# A nanobody interface on a DUF1659 protein

The target was a DUF1659 domain-containing protein from Lapidilactobacillus, and the sequence used may represent a single domain of it. The binder was a 121-residue nanobody, numbered sequentially rather than by an antibody scheme.

Target: MEKKWESTSLAYTLMGDSYPEGKKIRKFSNAAESPTEEQLGRFGDAIAKLGLGDTAMMVELTTKKRMAL

Starting nanobody: EVQLVESGGGLVQPGGSLRLSCAASGRIGSDYAFGWFRQAPGKGRELVASIMGIFGAIYYPDSVEGRFTISRDNAKRMVYLQMNSLRAEDTAVYYCAAALVRGDSEGERYWGQGTQVTVSS

Predicted structure:
């Protein structure tokens, strides 16, 4: 029996002087099943730029799969 | 370069709905993010929705989750913000924004001109 992908979510840690503790976590839903490292990095750059010059320092992937019995 | 033009703002009563539209033009790379920001009088700009370009991952802050929905139509180069169950605290100028990475882009971020949303009894 095979596990079937259902969803992937991303949690980016953004660093910036404007944040209370120098960082903020933004969680994104509905990501692609298997983002590449390059995609994660470049979208981290885009998200940071959208957030007024922050830096994306880390991303955590959470993947949910289901299997019918 | 990218140009963004918002539309769809207006006056609405509490509990009402509005849909904002953002038309994007110009050259858009494959690695981009779109967002909706709002700015109420006397406050800073606040990100209320963001959608990644190529695979569509979506972010909302807690203040609007469950009430606002960001979406896009790549064929029409449109980004939308559906706003439901509006409250007086949602009153603000709403801006569409994009952050694009292409070549040696220096972190260009683009804004629209803004559209006013007023939620009032």
């Amino acid at each position: 029996m095979e596990k079937k992908w259902e969803s992937t979510s991303l949690a980016y840690t953004l660093m910036g002087d404007s944040y209370p503790e120098g960082k903020k976590i933004r969680k994104f839903s509905n990501a692609a099943e298997s983002p590449t490292e390059e995609q994660l990095g470049r979208f981290g750059d885009a998200i940071a730029k959208l957030g007024l010059g922050d830096t994306a320092m880390m991303v955590e992937l959470t993947t949910k799969k289901r299997m019918a019995l | 370069e990218v140009q963004l033009v918002e539309s769809g703002g207006g006056l609405v009563q509490p509990g009402g709905s509005l849909r904002l539209s953002c038309a994007a033009s110009g050259r858009i790379g494959s690695d981009y993010a779109f967002g909706w920001f709002r700015q109420a009088p006397g406050k800073g700009r606040e990100l209320v929705a963001s959608i990644m370009g190529i695979f569509g991952a979506i972010y909302y802050p807690d203040s609007v989750e469950g009430r606002f929905t960001i979406s896009r139509d790549n064929a029409k180069r449109m980004v939308y913000l559906q706003m439901n169950s509006l409250r007086a605290e949602d009153t603000a100028v709403y801006y569409c924004a994009a952050a694009l990475v292409r070549g040696d882009s220096e972190g260009e971020r683009y804004w629209g001109q803004g559209t006013q949303v007023t939620v009032s009894s």

The target's site combined a helical face running from Q39 to L50, strand residues including L10 and R26 to S29, and an adjoining loop. Initially, the nanobody's CDR2 covered the strands and target F43, while CDR3 lay against the helix.

All structures and outcomes here were computed, and none was measured in an assay. Each design swapped binder residues in the reference, the best design up to that point.

## The strand edge and the helix end

The first design combined I58→L and Y59→N in CDR2, and predicted binding was about unchanged. In the reference, I58 hydrogen-bonded to target S29, while Y59 lay against target R26 and F28 and hydrogen-bonded to R26. The variant could not be placed reliably, so contacts did not explain why losing the ring cost so little. Neither swap was kept.

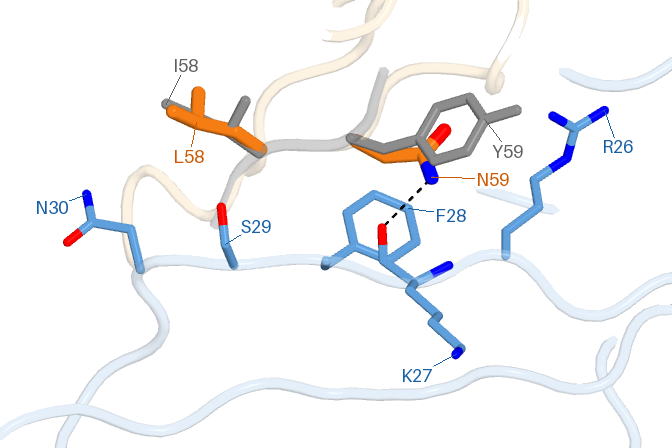
Y59→N and I58→L beside target R26 to N30, with old side chains gray, new ones orange and target residues blue. Here and below, any dashes link polar atoms that lie close in one sampled model; the discussion ignores those that don't recur across predictions.

With Y32→H in CDR1 and R109→Y in CDR3, the nanobody was predicted to bind worse. Y32 had only grazed target F43, whereas R109 had rested on target L50 and hydrogen-bonded to its backbone. A rigid tyrosine might not reproduce that reach, but the pose was uncertain and the swaps could not be separated. Both were dropped.

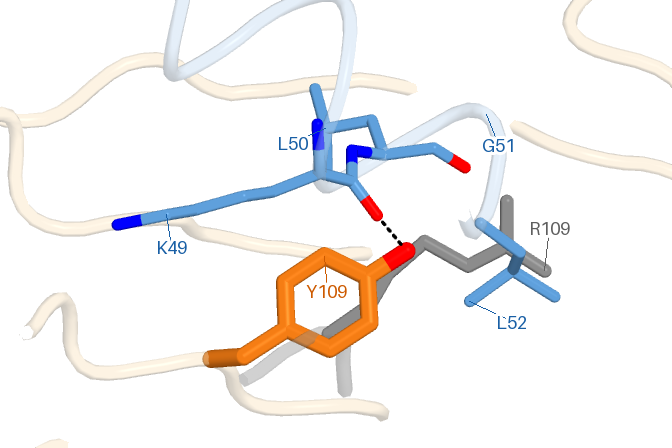
R109→Y near target K49, L50 and L52.

I58→L alone came out level in the prediction and was not adopted. Leucine preserved the backbone hydrogen bond to target S29 and added packing on target N30. Elsewhere, binder V101 gained contact with target D45 and R109 lost its hydrogen bond. A pairing between backbones should be fairly indifferent to the side chain.

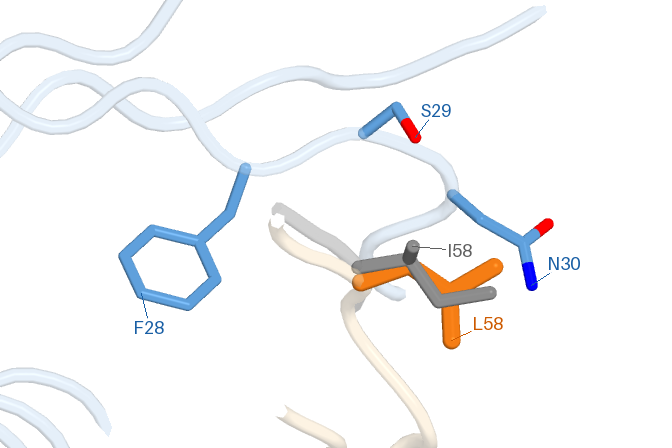
I58→L alongside target F28, S29 and N30.

## CDR2 and the hydrophobic patch

The CDR2 pair I54→F and F55→K was expected to give a weaker binder. Both original residues had packed on target F43, and F55 also on target L10 and Q39. No dependable pose emerged. Burying a charge or crowding in a ring could each have been costly, and the reference stood.

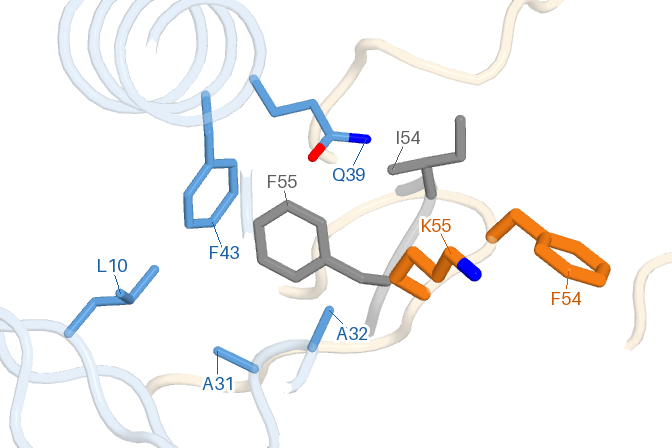
F55→K and I54→F near target L10, Q39 and F43.

M52→L came out far ahead in the prediction and became the reference. Leucine touched the same target residues as methionine: F28, F43 and I47. Binder F37 gained packing on the target's L52 and V101 on target D45, while I54 lost its packing on F43. These shifts did not obviously explain so large a gain. Branched and less flexible, leucine may have fitted the nonpolar patch with a smaller loss of freedom.

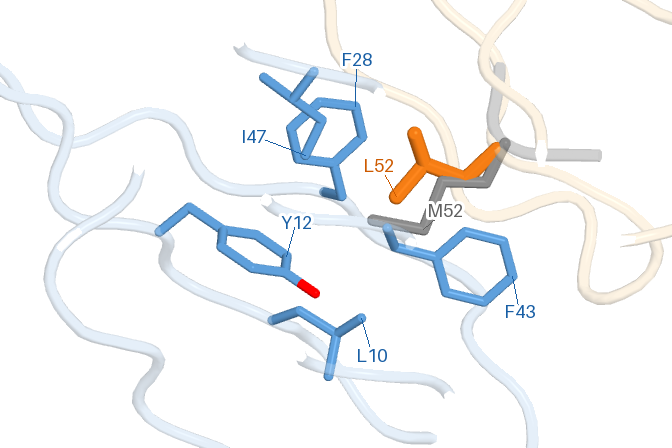
M52→L among target F28, F43 and I47.

Next came I54→G with S105→G in CDR3, for which predicted binding was stronger. Neither original residue had a stable contact in the reference, and of the glycines only G54 brushed the target, at F43. Binder F55 gained packing on target L10 and A31, and Y59 on target K27, although A99 left target A46. Glycine may have let a loop settle better, but neither swap could be credited alone. Both were carried forward.

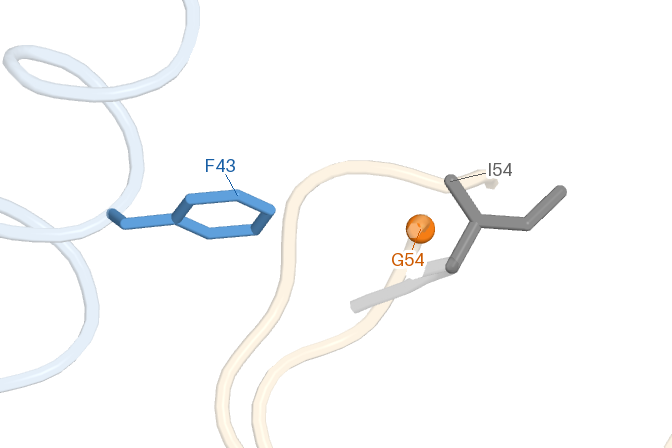
I54→G next to target F43.

I58→T made no appreciable difference to predicted binding and was set aside. Threonine retained the backbone hydrogen bond to target S29. Polar and nonpolar residues thus served equally, again suggesting that the main chain did the work here.

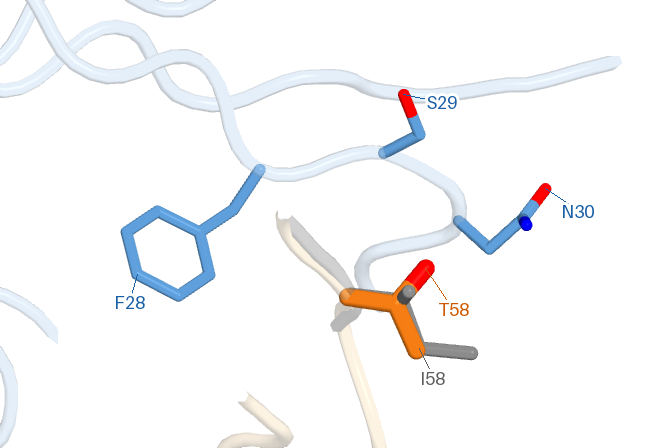
I58→T beside target F28, S29 and N30.

## Contacts along the helix and around its rim

A design carrying A99→Y and G107→E in CDR3 scored far below the reference. A99 had sat against target K49 and L50, and G107 had skimmed K49. Tyrosine may have been too large for the alanine's space, or glutamate may have distorted the loop despite the nearby positive charge. With no trustworthy pose, the cause remained open, and both were discarded.

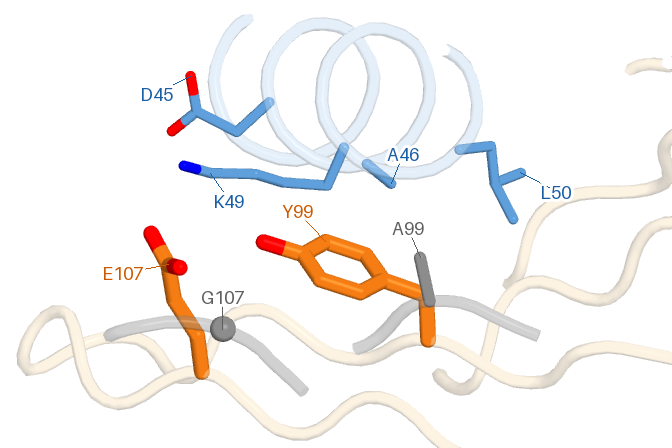
A99→Y and G107→E facing target D45, A46, K49 and L50.

Combining L52→F with Y59→V in CDR2 made predicted binding much weaker, and neither was retained. Binder L52 had packed on target F28, F43 and I47, and Y59 had covered target R26 to F28. The new complex was unresolved. Since an earlier design had lost Y59 at little cost, crowding by phenylalanine was plausible, though valine could also have contributed.

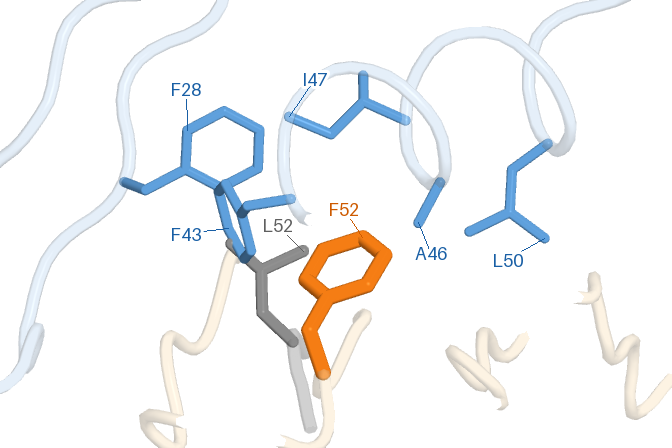
L52→F among target F28, F43, I47 and L50.

G56→P in CDR2 came out behind in the prediction and was not kept. Both residues made only glancing contact with target S29 and N30, so contacts offered no explanation. Proline may have ruled out a backbone shape that glycine allowed.

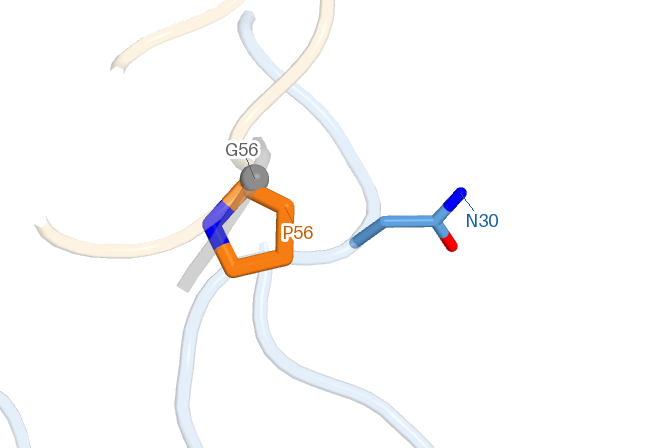
G56→P close to target N30.

After S30→R in CDR1, predicted binding stayed about the same, as did the reference. Like serine, arginine scarcely reached target F43, and its charge found no partner, consistent with a peripheral position.

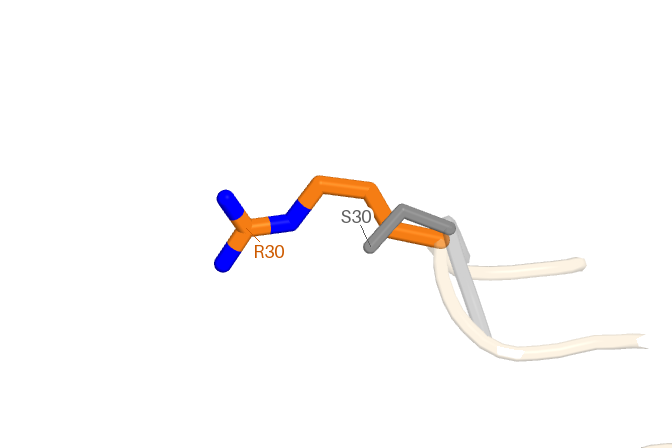
S30→R, with no target residue close enough to be drawn.

R109→L, made alone in CDR3, was predicted to bind far worse and was rejected. In this reference, arginine lay across target K49 and L50 and hydrogen-bonded to the backbone of K49. Backbone carbonyls near a helix end often suit such a donor, which leucine's side chain cannot supply. This remained an inference, as the variant's pose was uncertain.

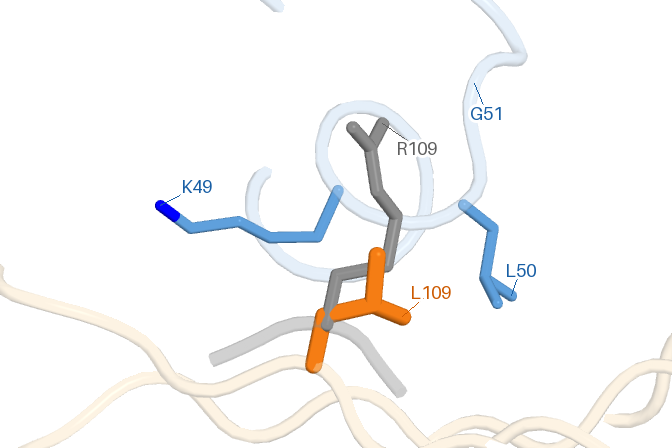
R109→L near target K49, L50 and G51.

## The target loop and neighbouring helix

With F55→I in CDR2, the design was expected to be a much stronger binder, and it became the reference. Phenylalanine had spread across target L10, A31, A32, P35 and F43. Isoleucine packed on target Q39 and F43 and formed a backbone hydrogen bond with target A32. The smaller side chain may have let the two main chains meet. The gain came even though binder D31 lost its salt bridge and packing with target R42, and binder L52 lost contact with target I47.

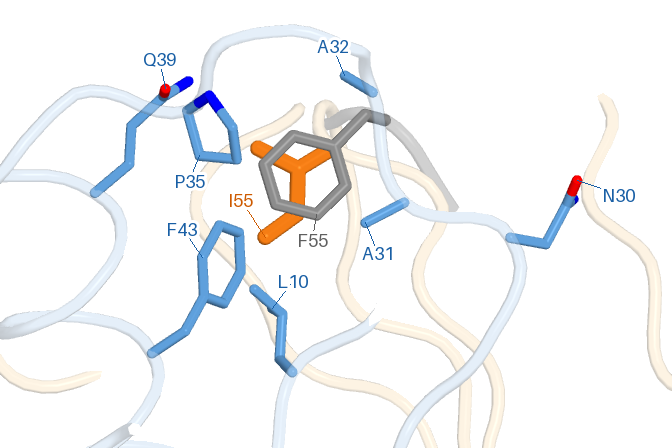
F55→I among target L10, A32, P35, Q39 and F43.

L100→F in CDR3 left the prediction essentially level and was not taken up. Leucine had only brushed target A46 and K49, and phenylalanine made no lasting contact, so the extra hydrophobic surface apparently went unused.

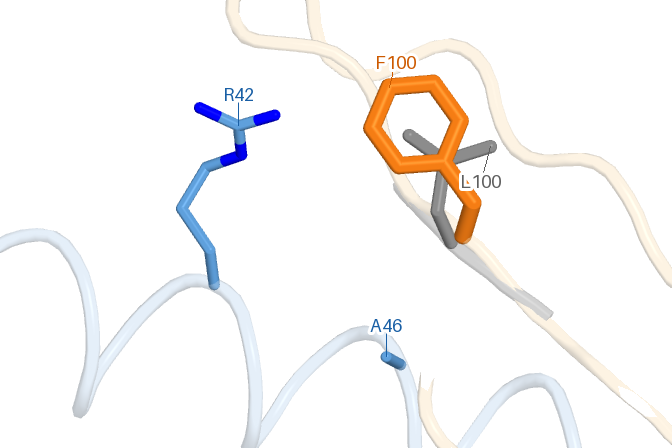
L100→F near target R42 and A46.

Predicted binding was weaker with I55→V, so isoleucine stayed. Valine kept the backbone bond to target A32 and the contact with F43, but packed on target A32 and P35 in place of Q39. Binder L52 also regained target I47. The hydrogen bond alone was apparently insufficient, and isoleucine's extra carbon may have filled the space toward Q39.

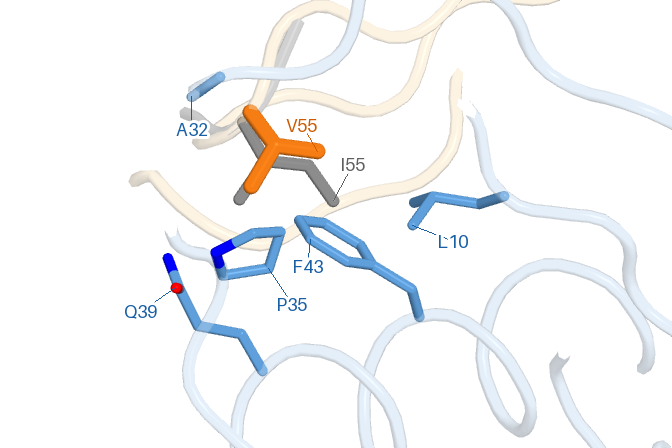
I55→V among target A32, P35, Q39 and F43.

I58→T together with R109→L scored far below the reference, and both were dropped. T58 kept the backbone bond to target S29, while L109 touched target K49 but lost arginine's hydrogen bond and its packing on L50. Binder I55 shifted from target Q39 to A32. The return of the D31 salt bridge to target R42, and of binder L52's contact with I47, did not compensate. The earlier single swaps pointed to R109→L as the likely cause.

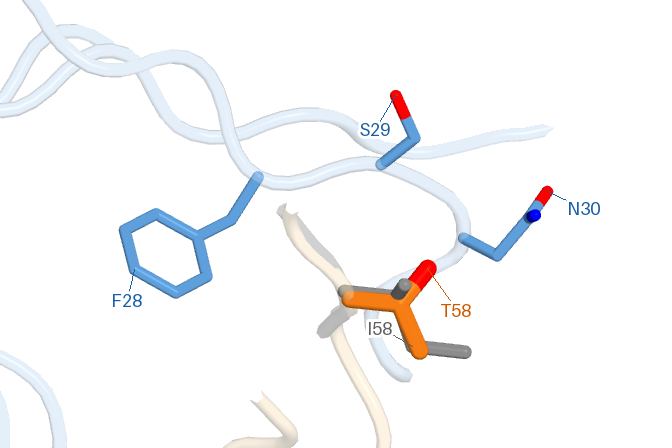
I58→T against target F28, S29 and N30.

L52→Y paired with A99→S was predicted to bind far worse, leaving the reference unchanged. Binder L52 had rested on target F28 and F43, and A99 on target K49 and L50. No reliable pose was obtained. Both swaps put hydroxyls into packed positions, and tyrosine added bulk, so either could have been responsible.

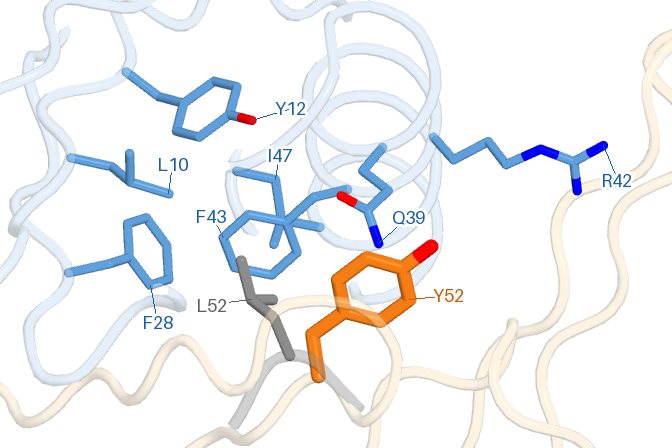
L52→Y among target F28, F43 and I47.

## What the target wants from a binder

The best design carried M52→L, I54→G, F55→I and S105→G. It came out far ahead of the starting nanobody in the prediction, with a confidently modelled interface.

Final nanobody: EVQLVESGGGLVQPGGSLRLSCAASGRIGSDYAFGWFRQAPGKGRELVASILGGIGAIYYPDSVEGRFTISRDNAKRMVYLQMNSLRAEDTAVYYCAAALVRGDGEGERYWGQGTQVTVSS

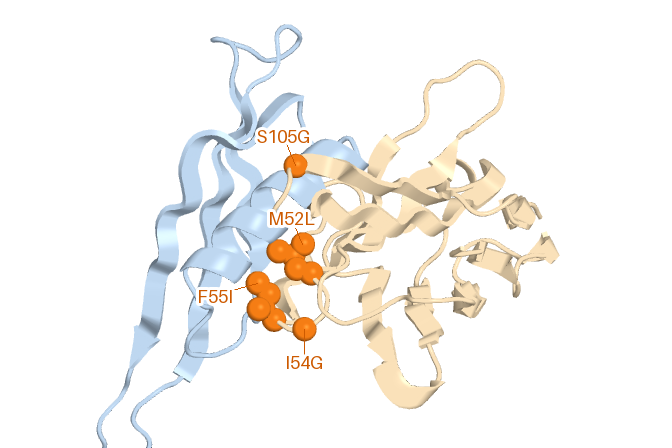
The final complex, with the target pale blue, the binder pale orange and side chains that differ from the start as orange spheres.

The predictions favored medium-sized, branched hydrophobic residues over target F28 and F43. Leucine suited binder position 52, and isoleucine suited 55, where it reached target Q39 and paired with the backbone of A32. Position 58 paired with target S29 and accepted isoleucine, leucine or threonine. Y59 covered target R26 and F28, although it was not shown to be essential.

On the helix, the predictions favored arginine at binder position 109, packing on target K49 and L50 and donating a hydrogen bond to the backbone. Binder A33, A99 and V101 also lay against this helix, while framework F37 and L47 met the target's L52. Flexibility in CDR2 appeared useful, with glycine preferred to proline at 56 and the glycines at 54 and 105 favored as a pair.

The predictions argued against leucine at 109 and against valine or phenylalanine at 55. Aromatic rings at 52, lysine at 55 and replacements for A99 also fared poorly, though only in paired swaps. Larger side chains at 30 and 100 brought no predicted benefit, and the salt bridge to target R42 appeared dispensable.